Student: The target is the UPF0102 protein Tph_c10340, from the Terrabacteria group: MGSARSVGLRGEELALSFLSRLGYHLLEKNYRCRLGEIDLIMKDGQNLVFIEVKTRRSDSYGAPQEAVGPLKQAKIRKLARYYLMTKGIREQQVRFDVVAIRFGGGKYHIEHLKGVF

The starting binder is this nanobody: EVQLVESGGGVVQPGGSLRLSCAASGFTTRYDIYYWYRQAAGIERELIASITVYGVSRYADSVKGRFTISRDNSENTMYLQMNSLRAEDTGLYYCVKVDILRGSPEVTDEDVHWGQGTLVTVSS

In silico complex, binder last:
């Protein structure tokens, strides 16, 4: 009854808790602006990290680049520049991550892909 | 060793309110994710609310605007405030806790803990 399979975990919740426990600090969740949206914006040391969360049901791992296509990547990069502008941030190391969450074999597997675009 | 005890269920008239509590004991951290599920007779369990770090919460459409989940990390207790109750809200309400271990890439059955449930009956 209490299996991970039966709980119906949400990818964004898993990603947020997983990264927070690694020491990342949340700045925005589900950030939206006229240029688009991004699932999480967090800090990892000196890096401002823009994070896309992808959930899939699979016995195999998909490539992170395949999960976030070129159009979405371009939108996220534009969103990042907009975010920095609105916050008045001149010099900032930025990073674009994917957290891929896969459900299979009765468990959730969390793959954090740092700096993948 | 993790134990979850729900309380606060009972009988209430339509339009009424109840507040459910879930007290956690054993290993707990602020990174754990808590859920409320409910189960009416003959129906599969329904995830109705979740809360994680920073108080980030989410609700099923069926309860959005009527139910509020919250947590008190100092008392290791999670709450569900239920307002504007309807007959279809009748069911057994379960608290669920999911452990998020530092650096672990997997969440398995051993990381998921269920309470025994508290009964909510909405009837005229």
């Amino acid at each position: 009854m209490g299996s991970a399979r039966s709980v119906g975990l949400r990818g964004e919740e898993l990603a947020l808790s997983f990264l927070s426990r690694l020491g990342y600090h949340l700045l925005e969740k589900n950030y939206r602006c006229r240029l688009g949206e991004i699932d999480l914006i967090m800090k990892d040391g000196q890096n401002l990290v823009f994070i896309e969360v992808k959930t899939r049901r699979s016995d195999s791992y998909g490539a992170p680049q395949e999960a976030v296509g070129p159009l979405k990547q371009a939108k996220i990069r534009k969103l990042a520049r907009y975010y920095l502008m609105t916050k008045g941030i001149r010099e900032q190391q930025v990073r674009f991550d994917v957290v891929a969450i896969r459900f299979g074999g009765g468990k959730y597997h969390i793959e954090h892909l740092k700096g993948v675009f | 060793e993790v134990q979850l005890v729900e309380s606060g269920g009972g009988v209430v008239q339509p339009g009424g309110s109840l507040r459910l509590s879930c007290a956690a004991s054993g290993f707990t951290t602020r990174y754990d994710i808590y859920y409320w599920y409910r189960q009416a007779a003959g129906i599969e369990r329904e995830l109705i609310a979740s809360i994680t770090v920073y108080g980030v919460s989410r609700y099923a459409d069926s309860v959005k605007g009527r139910f509020t989940i919250s947590r008190d990390n100092s008392e290791n207790t999670m709450y569900l405030q239920m307002n504007s109750l309807r007959a279809e809200d009748t069911g057994l309400y379960y608290c669920v806790k999911v452990d998020i271990l530092r650096g672990s890439p997997e969440v398995t059955d051993e990381d998921v803990h269920w309470g025994q449930g508290t009964l909510v009956t909405v009837s005229s």

Where do they meet?

Tutor: Numbering each chain sequentially, CDR1 and CDR2 cover a target helix bearing Glu13, Leu14, Leu16, Ser17, Ser20 and Arg21. CDR3 touches that helix too, and pairs its backbone with a target strand at Tyr108 and Ile110. The target loop carrying Val7 and Leu9 meets both CDR and framework residues. All structures and outcomes here come from computation, and none reflects a measured affinity. Each mutant is built on and compared with the baseline, the best design so far.

Student: What happens with phenylalanine in place of Tyr31 in CDR1 and tryptophan in place of Glu106 in CDR3?

Tutor: The modelled interaction gets much weaker. In the baseline, Tyr31 rests against target Ser20 and Arg21, and Glu106 forms a salt bridge with target Lys107. The mutant gives up a hydroxyl and a charge, but it cannot be placed reliably, and neither substitution can be blamed alone.

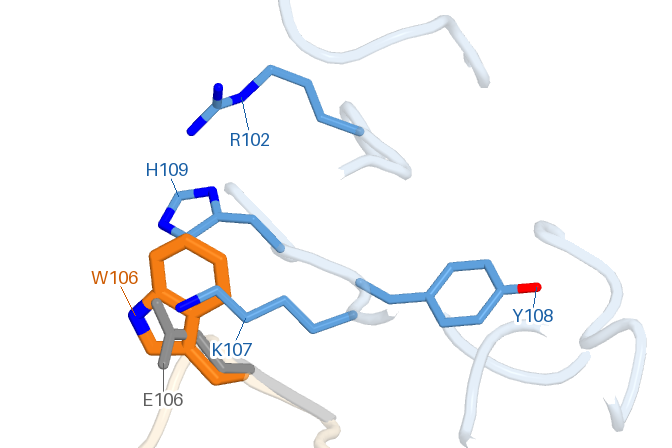
Tryptophan in place of Glu106, with the old side chain gray, the new one orange, and target Arg102, Lys107, Tyr108 and His109 blue. Here and below, any dashes link polar atoms that lie close in one sampled model; some don't hold up in repeat predictions, and the text doesn't count them.

Student: And proline in place of Ile33, in CDR1?

Tutor: That greatly weakens the modelled interaction. Ile33 lies against target Glu13, Leu14 and Ser17. Proline offers less hydrophobic reach and may distort the backbone, though there is no trustworthy structure to confirm it.

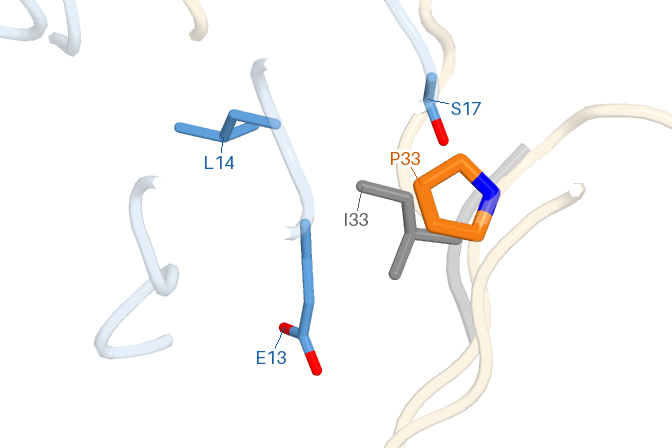
Proline in place of Ile33, overlaid on the baseline pose near target Glu13, Leu14 and Ser17.

Student: What about tryptophan in place of Glu106 with glutamate in place of Asp109, both in CDR3?

Tutor: The modelled interaction gets stronger, and this becomes the baseline. Trp106 loses the salt bridge but lies against target Lys107 and His109. Asp109 touched target Ser3 and hydrogen-bonded to the Ala4 backbone, whereas Glu109 only grazes target Gly106. The broad aromatic ring may supply the gain, though its effect is not isolated. Since tryptophan is tolerated here, suspicion in the first mutant shifts toward Phe31.

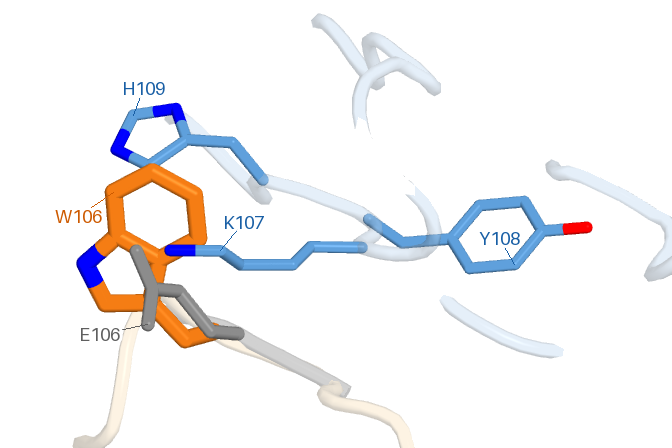
Tryptophan in place of Glu106, beside target Lys107, Tyr108 and His109.

Student: How does asparagine in place of Tyr31 fare?

Tutor: It leaves the modelled interaction far weaker, with no dependable pose. Tyr31 hydrogen-bonds to target Ser17 through its backbone, which asparagine could also do, so the loss probably concerns how the side chain fits against target Ser20 and Arg21.

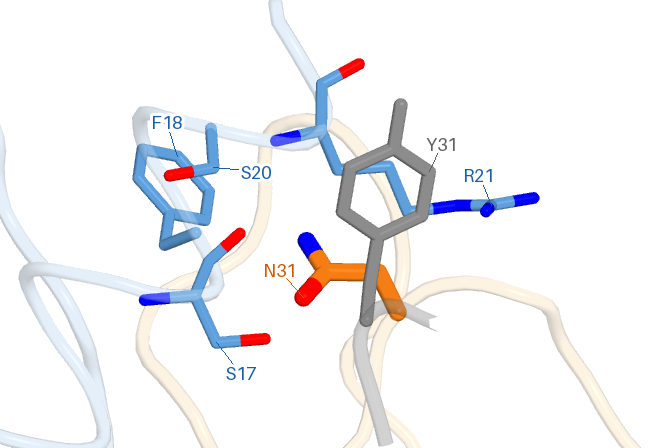
Asparagine in place of Tyr31, overlaid on the baseline pose near target Ser17, Phe18, Ser20 and Arg21.

Student: And leucine in place of Val98, in CDR3?

Tutor: The modelled interaction weakens sharply. Val98 sits against target Leu9. Leucine is also hydrophobic, but longer and differently branched, so it may crowd that spot. Its own contacts cannot be predicted with confidence.

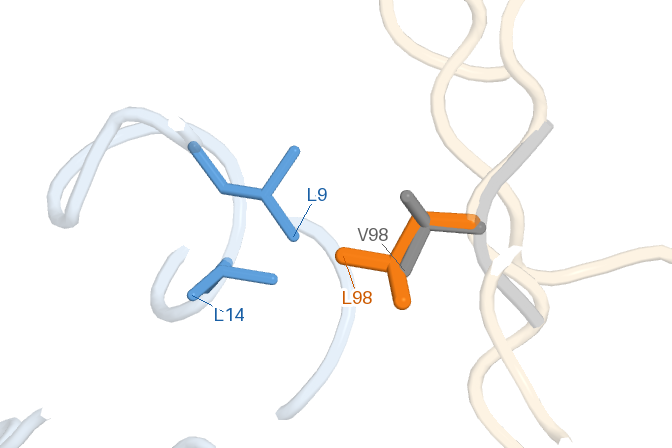
Leucine in place of Val98, overlaid on the baseline pose near target Leu9 and Leu14.

Student: What does asparagine in place of Pro105 do in CDR3?

Tutor: It makes the modelled interaction much weaker. Pro105 touches target His109 and shares a backbone hydrogen bond with target Ile110. The mutant's placement is uncertain, but a polar amide may be hard to accommodate beside this strand pairing.

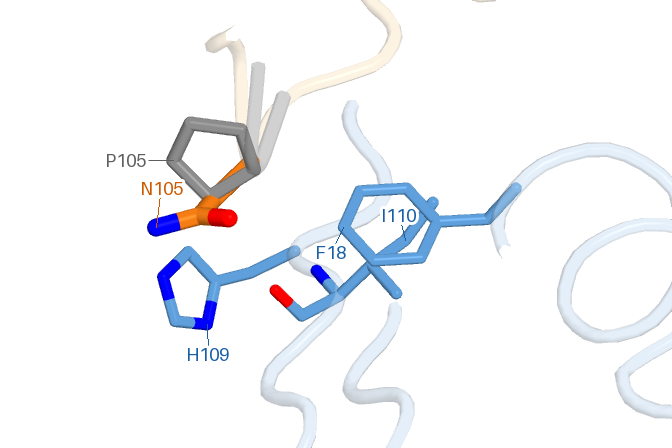
Asparagine in place of Pro105, near target Phe18, His109 and Ile110.

Student: Suppose we have leucine in place of Ile33 and, in CDR3, isoleucine in place of Leu101?

Tutor: Then the modelled interaction gets weaker. Leu33 still meets target Glu13, Leu14 and Ser17, and either residue at 101 only brushes target Arg21. However, binder Val53 and Val56 lose target Leu16, and Val53 also loses Ser20. A changed side-chain shape may shift CDR2, though either substitution could be responsible.

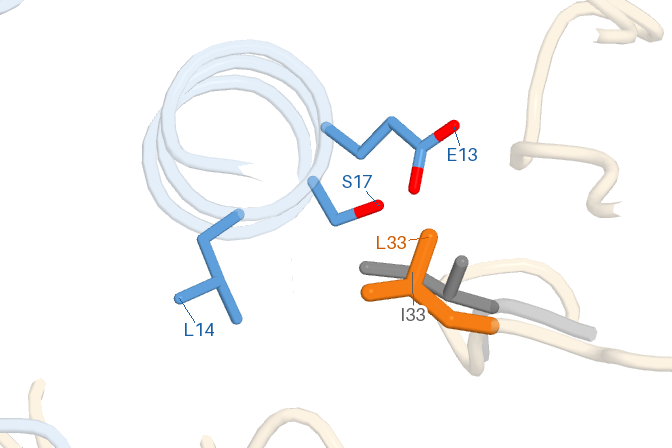
Leucine in place of Ile33, beside target Glu13, Leu14 and Ser17.

Student: What about glutamate in place of Ile33, with proline in place of the binder's Arg102 in CDR3?

Tutor: The modelled interaction is far weaker, and no credible pose emerges. Glutamate would bring negative charge to where isoleucine met target Glu13 and Leu14. Proline could bend CDR3 where arginine touched target Arg21. Either or both may matter.

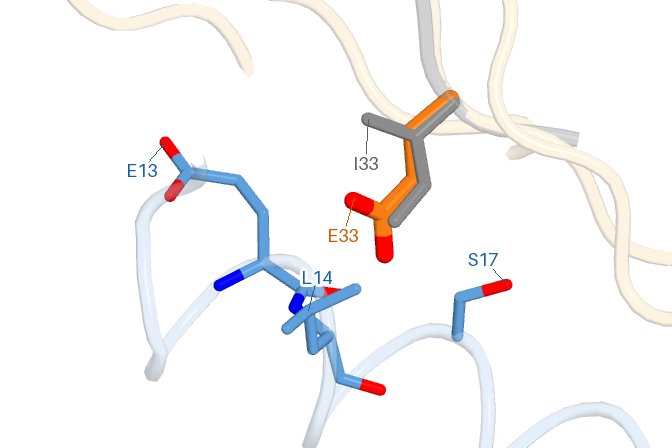
Glutamate in place of Ile33, overlaid on the baseline pose near target Glu13, Leu14 and Ser17.

Student: And valine in place of Thr52, in CDR2?

Tutor: This strengthens the modelled interaction, so Val52 joins the baseline. Threonine touched target Leu16; valine keeps that contact and adds Glu13. Binder Tyr54 also gains a hydrogen bond to the target Leu26 backbone, and binder Trp114 meets target Gly2. Exchanging a hydroxyl for a methyl preserves the shape and probably suits the neighbouring leucine better.

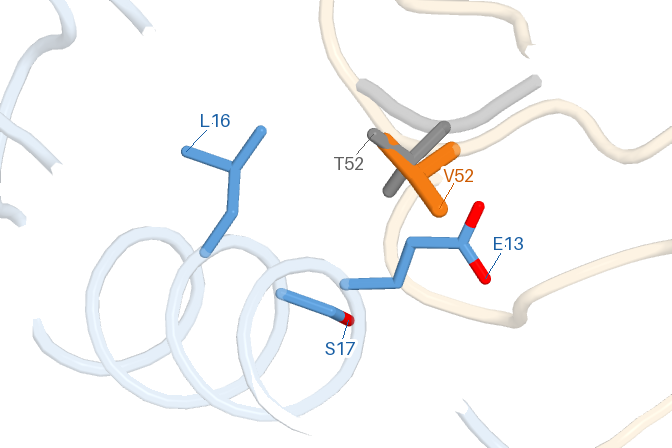
Valine in place of Thr52, beside target Glu13, Leu16 and Ser17.

Student: What follows from glycine in place of Pro105?

Tutor: The modelled interaction is about the same, and the baseline keeps proline. Contact with target His109 goes, but the backbone bond to Ile110 survives. The ring therefore seems dispensable, suggesting that asparagine's trouble comes from what it adds.

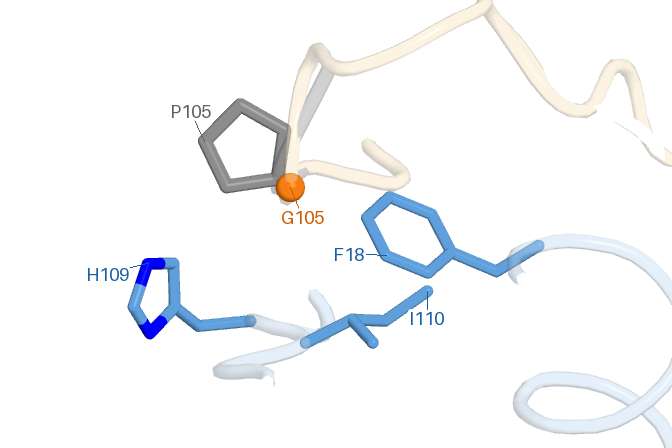
Glycine in place of Pro105, near target Phe18, His109 and Ile110.

Student: And isoleucine in place of Val107, in CDR3?

Tutor: Little changes in the modelled interaction, so valine stays. Both pair with the backbone of target Tyr108. Isoleucine also reaches target Leu14 and Ile110, while binder Val52 loses target Leu16, so the changes may offset each other.

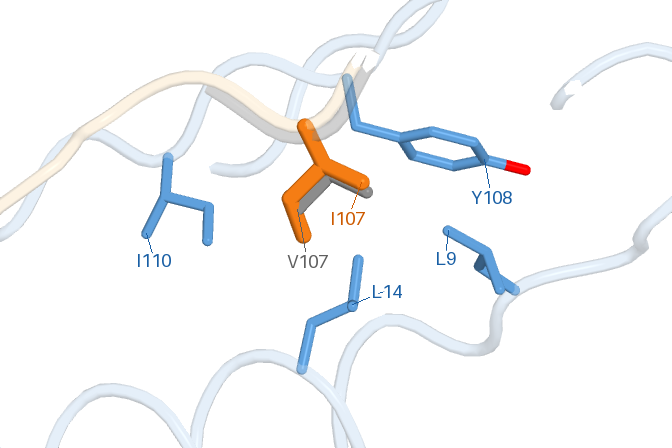
Isoleucine in place of Val107, near target Leu9, Leu14, Tyr108 and Ile110.

Student: How about serine in place of Arg58 in CDR2 and asparagine in place of Arg102 in CDR3?

Tutor: The modelled interaction holds roughly level, and neither is kept. Arg58 lies against target Arg10 despite their like charges, whereas serine scarcely reaches target Arg10, Glu13 or Lys29. Reduced repulsion may balance lost packing. Asn102 keeps the contact with target Arg21, while binder Tyr54 loses target Leu16.

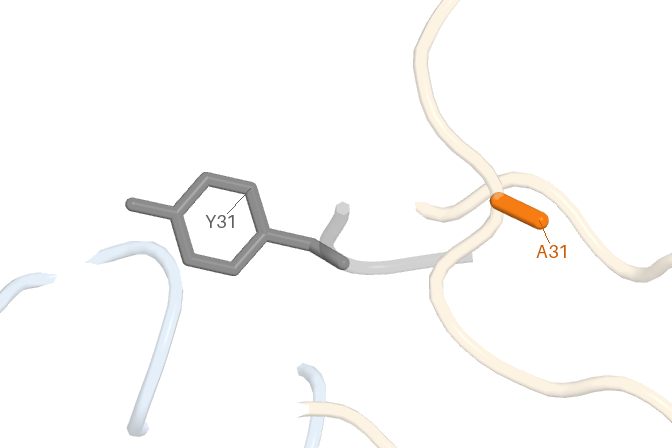
Serine in place of Arg58, near target Arg10, Glu13 and Lys29.

Student: What about alanine in place of Tyr31, with glutamate in place of Thr108 in CDR3?

Tutor: A much weaker modelled interaction results. Ala31 makes no lasting target contact, while Glu108 touches target Lys107 as threonine did. Binder Asp32 gains a salt bridge to target Arg21, but binder Thr29 loses its hydrogen bond there, and Val53 and Tyr54 come off target Leu16. The missing tyrosine is the likelier cause, though it is not isolated here.

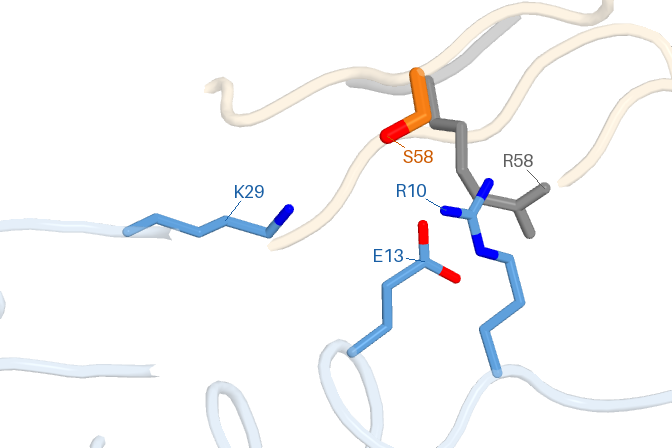
Alanine in place of Tyr31, with the old binder overlaid on the new pose and no target residue near enough to draw.

Student: And methionine in place of Tyr31, with histidine in place of Tyr54 in CDR2?

Tutor: Together they make the modelled interaction far weaker. Met31 still touches target Ser20 and Arg21 but lacks the backbone bond to Ser17. Tyr54 lay against target Leu16, His25 and Leu26 and hydrogen-bonded to the target backbone at Tyr24 and Leu26; the smaller histidine retains only packing against Leu26. Both losses could contribute.

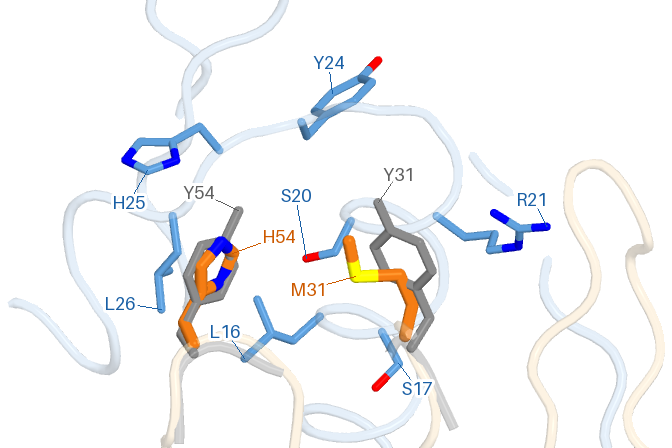
Histidine in place of Tyr54 and methionine in place of Tyr31, with target residues including Leu16, Ser17, Arg21 and Leu26.

Student: What does valine in place of Tyr35 do in CDR1?

Tutor: The modelled interaction grows stronger, and Val35 enters the baseline. Tyrosine touched target Val7 and Leu9 and hydrogen-bonded to Glu13, while valine merely skims Leu9, so its own contacts do not explain the gain. The smaller residue may let its neighbours settle against the target loop: binder Ile33 trades target Glu13 for Leu9, binder Leu47 meets target Gly8, and binder Arg58 hydrogen-bonds to that glycine's backbone.

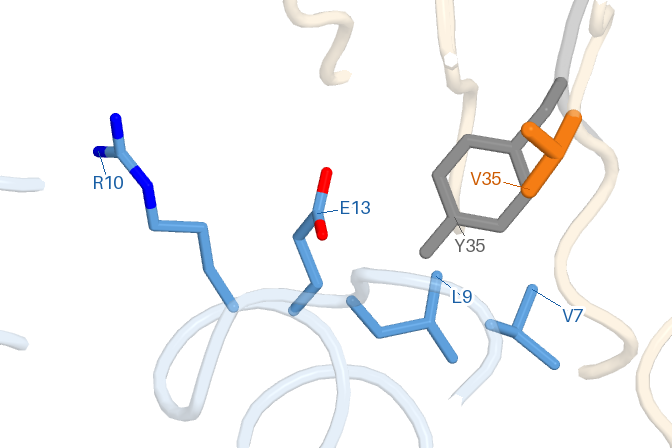
Valine in place of Tyr35, near target Val7, Leu9, Arg10 and Glu13.

Student: Which design comes out best overall?

Tutor: The one carrying Val35, Val52, Trp106 and Glu109. Its modelled interaction is far stronger than the starting design's, and its interface is confidently predicted: EVQLVESGGGVVQPGGSLRLSCAASGFTTRYDIYVWYRQAAGIERELIASIVVYGVSRYADSVKGRFTISRDNSENTMYLQMNSLRAEDTGLYYCVKVDILRGSPWVTEEDVHWGQGTLVTVSS

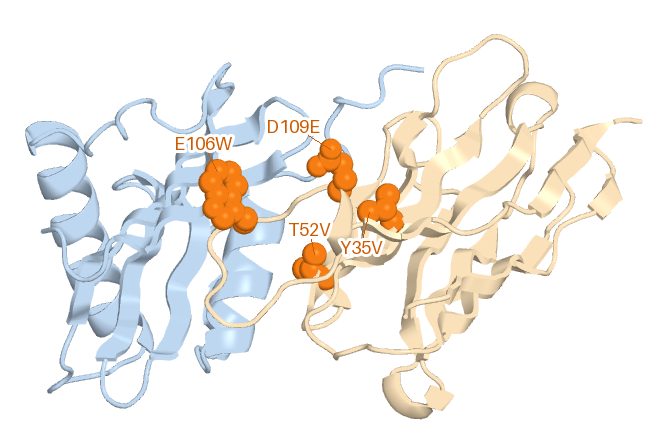
The whole final complex, with the target pale blue, the binder pale orange and the substituted side chains as orange spheres.

Student: So what does this target want from a binder?

Tutor: Along the target helix, the predictions favor tyrosine at binder position 31, isoleucine at 33, and a largely hydrophobic patch of Val52, Val53, Tyr54 and Val56 around target Leu16. Binder Ser50 and Arg58 give target Glu13 polar partners, although Arg58 appears replaceable. Near target Leu9, compact valines are favored at 35 and 98. Binder positions 105 and 107 hold the target strand through their backbones and tolerate glycine and isoleucine respectively, while Trp106 is favored in combination with Glu109.

The predictions argue against replacing Tyr31, against proline at 33, leucine at 98 and asparagine at 105, and, less certainly, against leucine or glutamate at 33 and histidine at 54.